Interviewer: What chemical problem does this site pose for a binder?

Designer: The target is a WXG100 family type VII secretion protein from Actinomycetes. Its largely helical site mixes aliphatic and aromatic side chains with charged and polar ones, so a binder has to cover greasy surface without stranding polar groups away from water.

Interviewer: The target sequence is: MADGQFDIKPWELQGEGREFESISNDFARASMALSSGLEALGEPWGDDQIGEYFGTVYTGARDGIIESMDHLSEQIGKIGDGLQQMADAVSRTDEQLSAGLDQVY

The starting design, an 82-residue minibinder, is: SEDERTDRRTEEFAAKNAKLRKQLNKALADGDLSAILKVVAEMVKALVGLVTGQLDSEGKKDTVRTLANNPVAAFERAVAAR

Predicted structure:
């Protein structure tokens, strides 16, 4: 049986926050690797009418996918930051309660 | 012709990417992280498939497939963690 004071443990929130930060970093690295690798290919499909059509579709999809990966990385990182802030808030509440009790006594 | 096949593959990819984009928007609206990650992985795989179809050597195709493996593996690790 867990006491109400121990229902949410700050180190568990910190652990979840670090995991989300790790996932965010993995996505950021994946986005950079994909972007850099595709940029290194150049445009081998040419600049004639067929290559121009292919290039337009490809570029739009590429840019949209990379933007989606970057946005997702940012949102996952914000979740991790939020869990860390929640852990900090729980710790500060416990400290303030202890300090308040000491002052009364 | 090769030009007609290229046009067809490009059109089919555009349609598939549009469907995946709709699925992504739905997953984002639902806040379903696992679905979001899976859809993005599908979009990367589709993009790599389109690019390899336009490359003229197996060496270049293997290079692109290898580049894509890291982002796909990162997506799959993220899905497994959640």
């Amino acid at each position: 049986m867990a006491d109400g004071q121990f229902d949410i443990k700050p180190w568990e929130l910190q652990g979840e926050g670090r995991e989300f930060e790790s996932i965010s970093n993995d996505f950021a690295r994946a986005s950079m690797a994909l972007s850099s690798g595709l940029e290194a290919l150049g445009e081998p499909w040419g600049d004639d009418q067929i290559g121009e059509y292919f290039g337009t579709v490809y570029t739009g999809a590429r840019d949209g996918i990379i933007e989606s990966m970057d946005h997702l990385s940012e949102q996952i990182g914000k979740i991790g930051d939020g869990l860390q802030q929640m852990a900090d808030a729980v710790s500060r509440t416990d400290e303030q309660l202890s300090a308040g009790l000491d002052q009364v006594y | 012709s090769e030009d007609e096949r290229t046009d067809r593959r490009t059109e089919e990819f555009a349609a598939k990417n549009a469907k995946l984009r709709k699925q992504l928007n739905k997953a984002l609206a639902d806040g379903d992280l696992s679905a979001i990650l899976k859809v993005v992985a599908e979009m990367v795989k589709a993009l790599v498939g389109l690019v390899t179809g336009q490359l003229d050597s197996e060496g270049k195709k293997d290079t692109v497939r290898t580049l894509a493996n890291n982002p796909v593996a990162a997506f799959e690790r993220a899905v497994a963690a959640r």

How do we judge its variants?

Designer: Each round is compared with the reference, the best design so far. All structures and binding outcomes here are computed estimates, and none has been measured.

Interviewer: Begin with asparagine in place of the binder's Leu47, in helix 2. Does that enhance affinity, reduce it or leave it alone?

Designer: The starting design has no reliable placement on the target, so its residues have no known partners. The mutation is predicted to reduce affinity. The variant cannot be placed either, though asparagine's poor fit to helices may contribute.

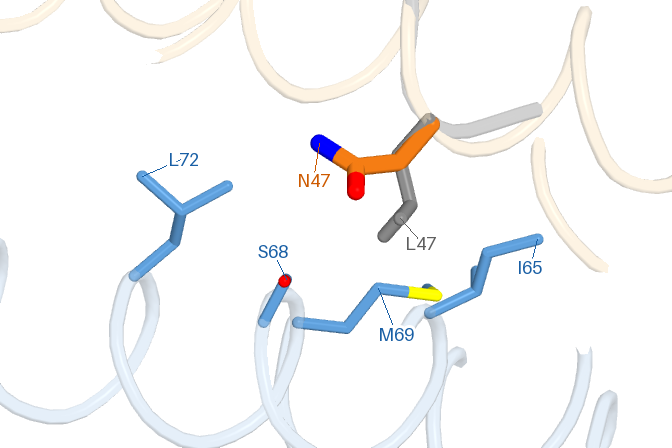
Asparagine in place of Leu47 near target Ile65, Ser68, Met69 and Leu72, with the old binder overlaid on the new pose, the old side chain gray, the new one orange and target residues blue. Each close-up shows one of several predicted models, with close polar atoms joined by dashes; the text follows the consensus of the predictions, so the two can differ.

Interviewer: Should I expect a boost from alanine in place of Leu33, glutamate in place of Leu37 and asparagine in place of Gln54 in helix 2, plus leucine in place of Ala74 in helix 3?

Designer: No, expect a decline. The binding mode stays unresolved, and no single mutation can be blamed.

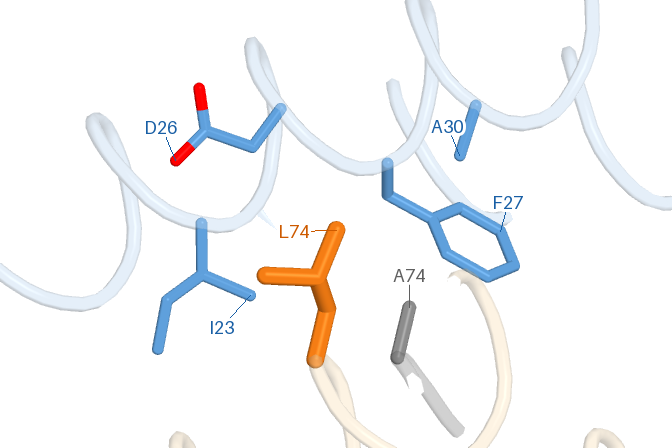
Leucine in place of Ala74, with target Ile23, Asp26, Phe27 and Ala30.

Interviewer: How does binding shift, if at all, with valine in place of Phe13, in helix 1?

Designer: The prediction shifts downward. There are no trustworthy contacts to explain it, but trading a large ring for a small, beta-branched side chain might loosen the binder's own packing.

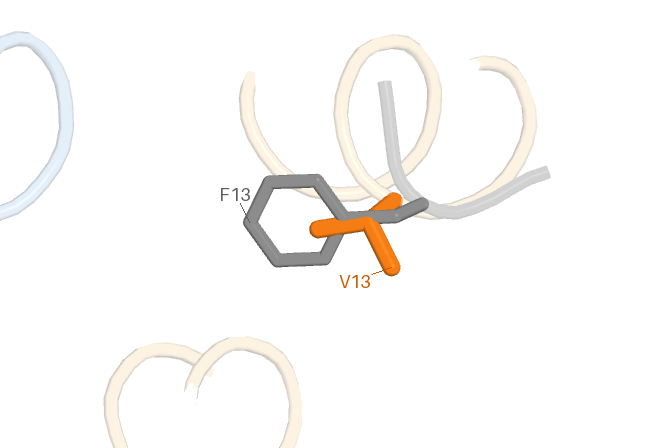
Valine in place of Phe13, with the old binder overlaid on the new pose and no target residue close enough to draw.

Interviewer: I need a binder at least as good as the reference. Take arginine in place of Asp3 and isoleucine in place of Phe13 in helix 1, lysine in place of Leu67 in helix 3, and asparagine in place of the terminal Arg82. Does that clear the bar?

Designer: No, it is predicted to fall short. Its position on the target is uncertain, which leaves the cause open.

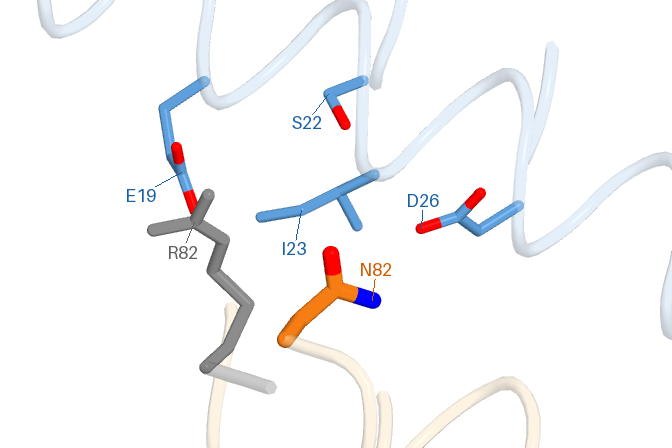
Asparagine in place of Arg82 near target Glu19, Ser22, Ile23 and Asp26, with the old binder overlaid on the new pose.

Interviewer: Is tryptophan in place of Thr6, in helix 1, likely to strengthen binding?

Designer: No, the prediction is weaker binding. Tryptophan offers plenty of nonpolar surface, yet the binder still finds no definite seat.

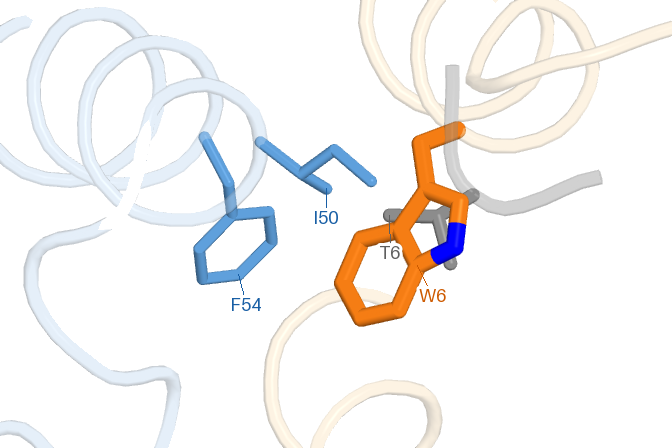
Tryptophan in place of Thr6, with target Ile50 and Phe54.

Interviewer: How would you categorise leucine in place of Ala14 and isoleucine in place of Arg21 in helix 1, with leucines in place of Val44 and Gln54 in helix 2?

Designer: As affinity-reducing in the model, again without a dependable pose. Simply making the binder more hydrophobic appears insufficient.

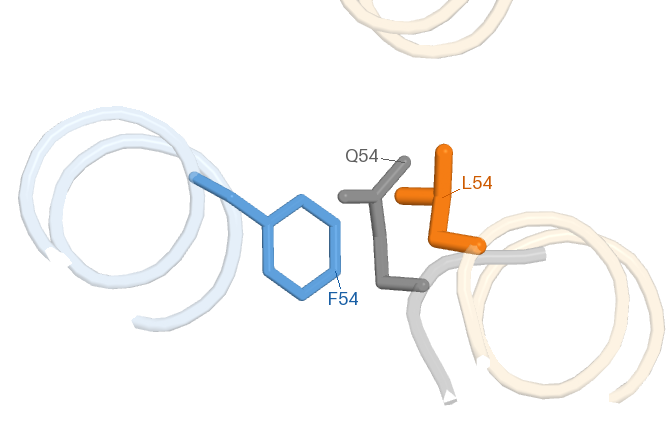
Leucine in place of Gln54 near target Phe54, with the old binder overlaid on the new pose.

Interviewer: Should tyrosine in place of Leu47 boost binding?

Designer: No, a decline is expected, and the contacts remain unknown. Since both a small amide and a large phenol lose to leucine, this position may prefer a medium aliphatic side chain.

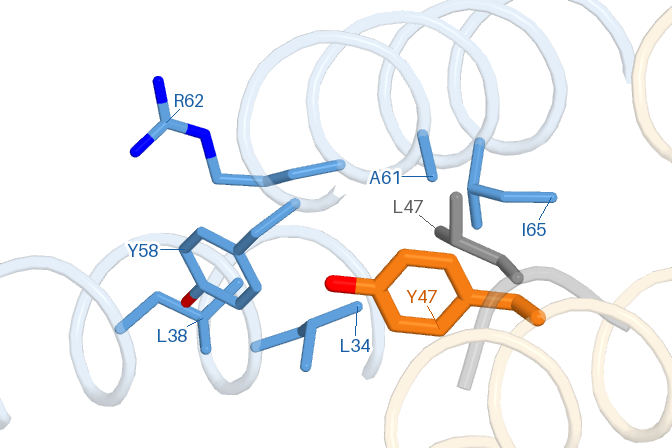
Tyrosine in place of Leu47 near target Leu34, Leu38, Tyr58, Ala61, Arg62 and Ile65, with the old binder overlaid on the new pose.

Interviewer: Does binding shift with tyrosine in place of Leu50, a turn further along helix 2?

Designer: Computed binding shifts downward. The ring or its hydroxyl may be hard to accommodate, but the complex is too uncertain to tell.

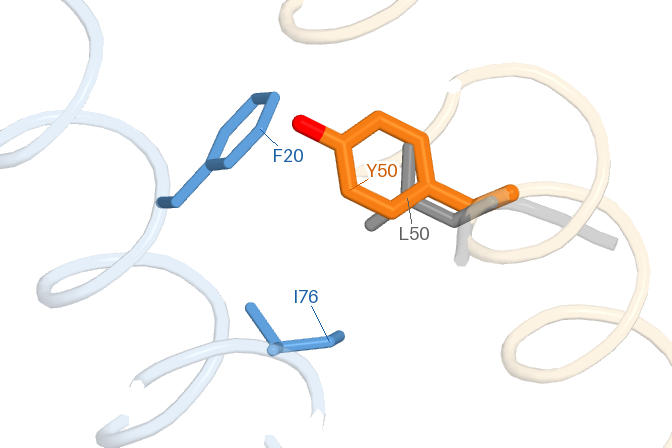
Tyrosine in place of Leu50, with target Phe20 and Ile76.

Interviewer: Does valine in place of Met43, also in helix 2, at least match the reference?

Designer: No, it falls short in the prediction, with no settled pose. Valine lacks methionine's reach and suits helices less, and either could matter. The starting design remains the reference.

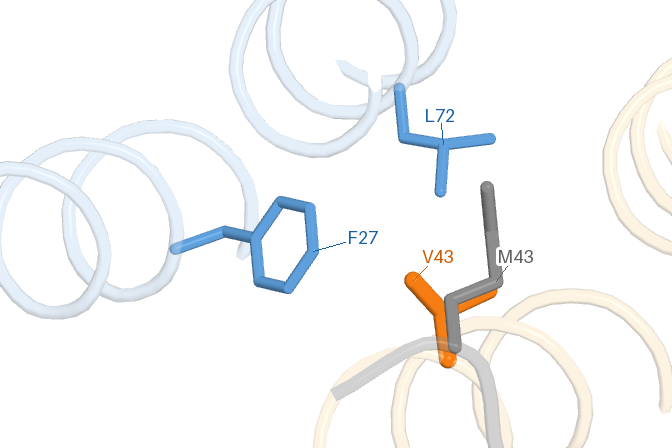
Valine in place of Met43 near target Phe27 and Leu72, with the old binder overlaid on the new pose.

Interviewer: Now take isoleucine in place of Thr6, glutamine in place of Ile36 and arginine in place of Leu37, the latter two in helix 2, and leucine in place of Arg82. Are they likely to strengthen binding?

Designer: Yes, the predicted gain is large, and this becomes the reference. The binder now has a well-defined pose. Its Ile6 rests on target Ile50 and its Leu82 on target Phe20, while its Gln36 and Arg37 only graze target Leu72. Nonpolar contacts at separate parts of the site may fix the binder's alignment, although this round isolates none of the mutations.

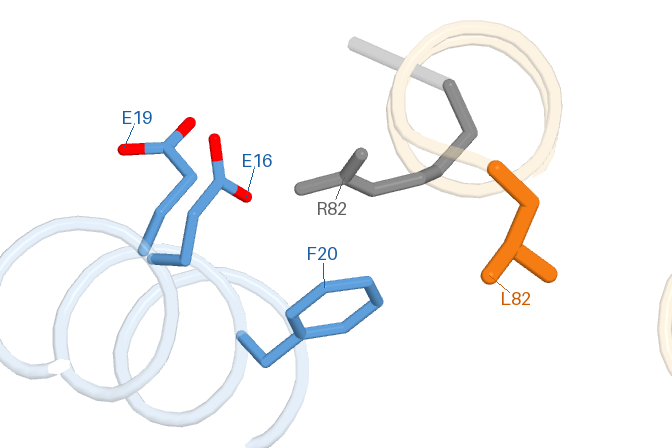
Leucine in place of Arg82, with target Glu16, Glu19 and Phe20.

Interviewer: Categorise this set: leucine in place of Phe13, alanine in place of Val44, phenylalanine in place of Val51 and lysine in place of Arg77.

Designer: In the reference, Phe13 lies against target Val57 and Ala61. On helix 2, Val44 meets target Met69, and Val51 meets target Leu41 and Tyr58. On helix 3, Arg77 forms a salt bridge with target Asp26. The set is predicted to be strongly affinity-reducing, and the defined pose disappears. Shrinking two packing residues while enlarging another could leave both gaps and crowding, but their effects cannot be separated.

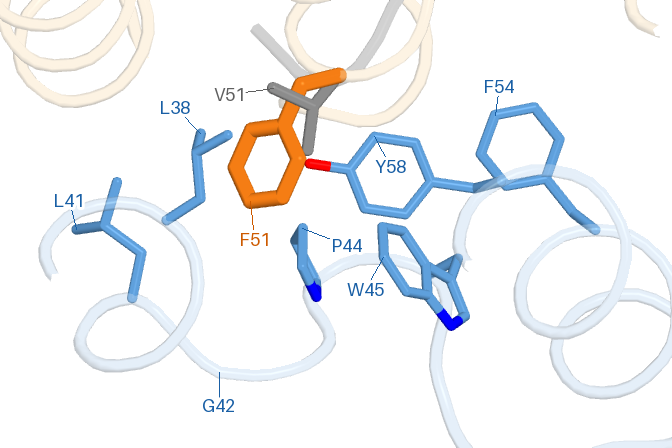
Phenylalanine in place of Val51, with target Leu38, Leu41, Trp45, Phe54 and Tyr58 among the residues drawn.

Interviewer: Should I expect a boost from tyrosine in place of Phe75, in helix 3?

Designer: The phenylalanine sits against target Phe27 and Leu72. Expect a steep decline. Tyrosine keeps target Phe27 but loses Leu72. The binder's Pro71 also leaves target Phe27, while its Leu67 gains target Gly37. The only addition is a hydroxyl, so this nonpolar spot probably tolerates extra length or polarity poorly.

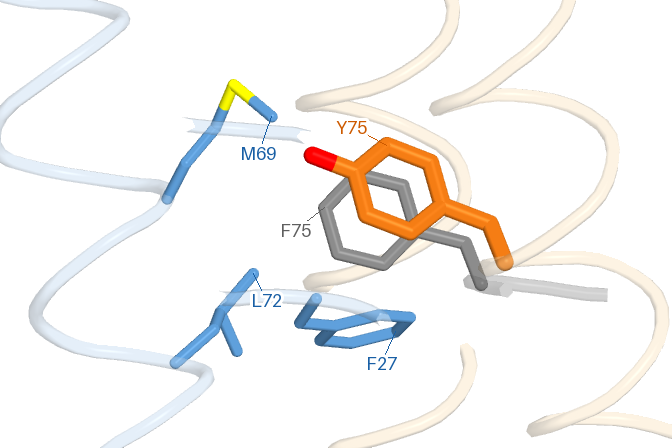
Tyrosine in place of Phe75, with target Phe27, Met69 and Leu72.

Interviewer: How does binding shift with leucine in place of Arg37, which only brushes target Leu72?

Designer: It shifts upward in the prediction, giving a new reference. Leucine, the starting residue here, nestles against target Phe27 and Leu72, which plausibly suit it better than a charged side chain. The earlier gain therefore probably comes despite the arginine.

Elsewhere, the binder's Val40 gains target Ser68, its Leu67 gains target Gly37, and its Arg77 hydrogen-bonds to target Ser22. In exchange, its Arg21 loses a hydrogen bond to the backbone of target Gly64, and its Leu47 and Leu55 part from target Ala61 and Leu41, respectively.

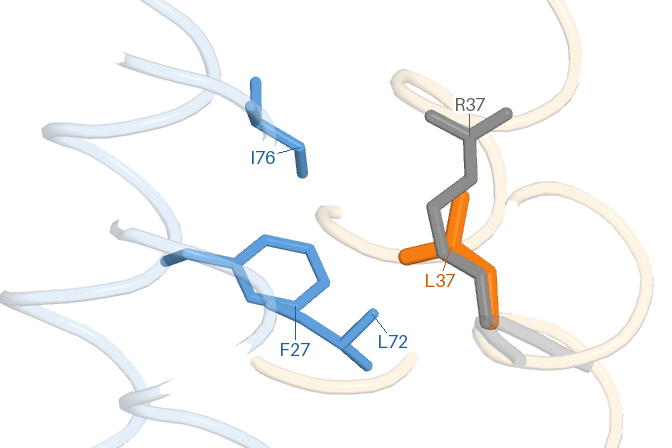
Leucine in place of Arg37, with target Phe27, Leu72 and Ile76.

Interviewer: Consider isoleucine in place of Leu47, glutamate in place of Gln54, valine in place of Leu67 and alanine in place of Arg77. Is that at least as good as the reference?

Designer: Beforehand, Leu47 contacts target Tyr58, Arg62 and Ile65, Gln54 contacts target Trp45 and Phe54, and Leu67 covers target Gly37 and Leu38. Arg77 pairs with the target's Glu19 and Asp26, hydrogen-bonds to its Ser22 and leans on its Ile23.

The variant is predicted to fall short. Ile47 adds target Ala61, Glu54 loses target Trp45, and Val67 moves to target Ala33 and Leu34. Ala77 keeps only a glancing contact with target Ile23. The binder's Ile6 and Leu55 pick up target Phe54 and Leu41, respectively. Losing the salt bridges is a plausible cost, but the other mutations may contribute.

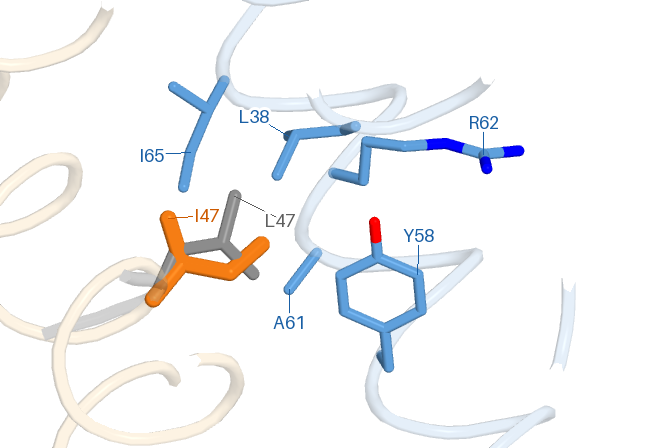
Isoleucine in place of Leu47, with target Leu38, Tyr58, Ala61, Arg62 and Ile65.

Interviewer: Is glycine in place of Leu33 likely to strengthen binding?

Designer: That leucine just skims target Leu72, Gln75 and Ile79. The prediction is neutral, so the reference stands. Glycine makes no lasting contact, while the binder's Leu47, Leu55 and Leu67 gain target Ala61, Leu41 and Ala33, respectively. The leucine seems peripheral enough for small adjustments to cover its loss.

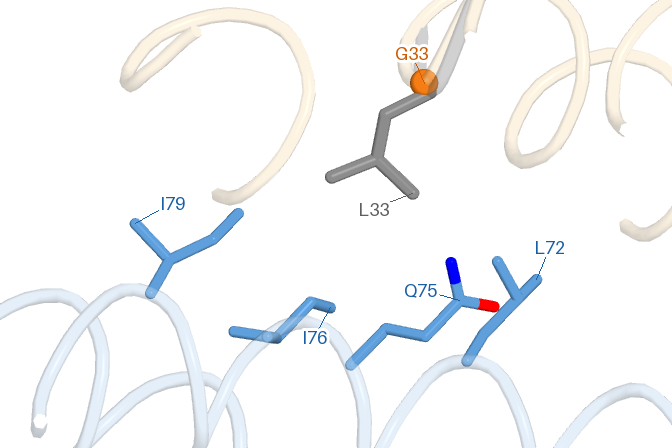
Glycine in place of Leu33, with target Leu72, Gln75, Ile76 and Ile79.

Interviewer: How would you categorise lysine in place of Arg77 on its own, given the arginine's contacts with target Glu19, Ser22, Ile23 and Asp26?

Designer: As affinity-neutral in the model, so arginine stays. Lysine retains target Ile23 and the salt bridge to Asp26, but not Glu19 or Ser22. A long, positive side chain may be all this position needs. That also suggests the other mutations drive the large loss in the earlier set containing this lysine, although the reference differs.

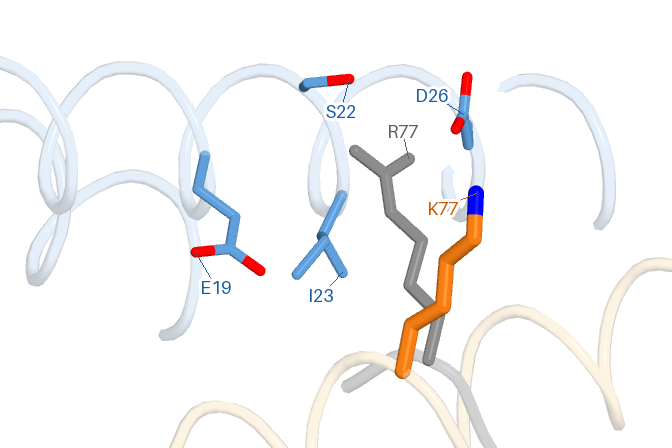
Lysine in place of Arg77, with target Glu19, Ser22, Ile23 and Asp26.

Interviewer: Should I expect alanine in place of Phe75 to boost binding?

Designer: In this reference the ring touches target Phe27 and Met69. Yes, a boost is predicted, and the mutation is kept. Alanine still meets target Phe27 but gives up Met69, and the binder's Val40 leaves target Ser68. Those losses do not explain a gain. With tyrosine faring so badly, one inference is that space is tight here and a small side chain lets the helices settle more comfortably.

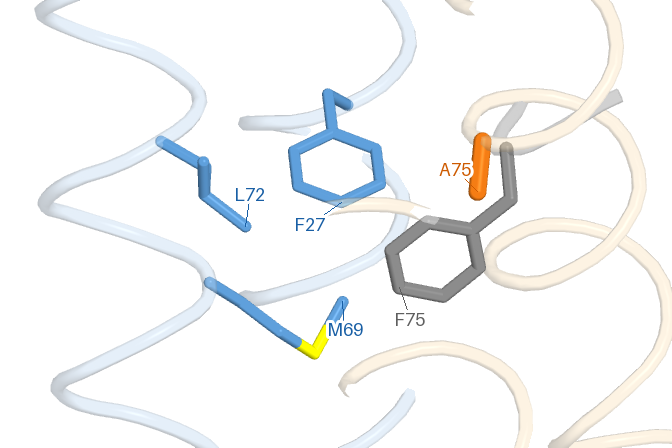
Alanine in place of Phe75, with target Phe27, Met69 and Leu72.

Interviewer: Which design ranks best overall?

Designer: That alanine variant, whose predicted binding is far better than the start's. It carries Ile6, Gln36, Ala75 and Leu82, with leucine restored at position 37. Its sequence is: SEDERIDRRTEEFAAKNAKLRKQLNKALADGDLSAQLKVVAEMVKALVGLVTGQLDSEGKKDTVRTLANNPVAAAERAVAAL

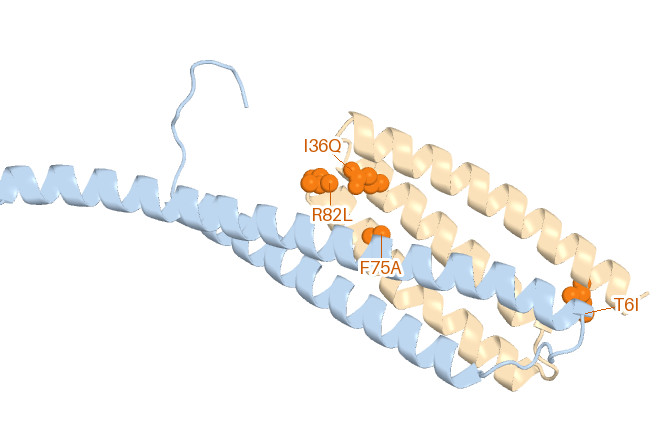
The whole final complex, with the target pale blue, the binder pale orange and side chains that differ from the start as orange spheres.

Interviewer: So what does this target want from a binder?

Designer: The predictions favor a long, closely fitted nonpolar face. In the best design, the binder's Ile6 meets target Ile50 and its Leu82 meets target Phe20, though their benefit is seen only within a group of mutations. Between them, the binder's Phe13 covers target Val57 and Ala61, while its Met43, Leu47, Leu50 and Val51 line the patch around target Phe54, Tyr58 and Ile65.

Beside target Phe27, single mutations favor leucine at binder position 37 and a small alanine at 75. Position 77 appears to suit arginine or lysine facing target Asp26, and the side chain at 33 seems dispensable.

On the binder, the predictions argue against charge at 37, tyrosine at 47, 50 or 75, asparagine at 47, tryptophan at 6, and valine at 13 or 43. Apart from those at 37 and 75, these warnings come from designs with uncertain poses. Overall, they favor matching each side chain to the available space over adding hydrophobic bulk.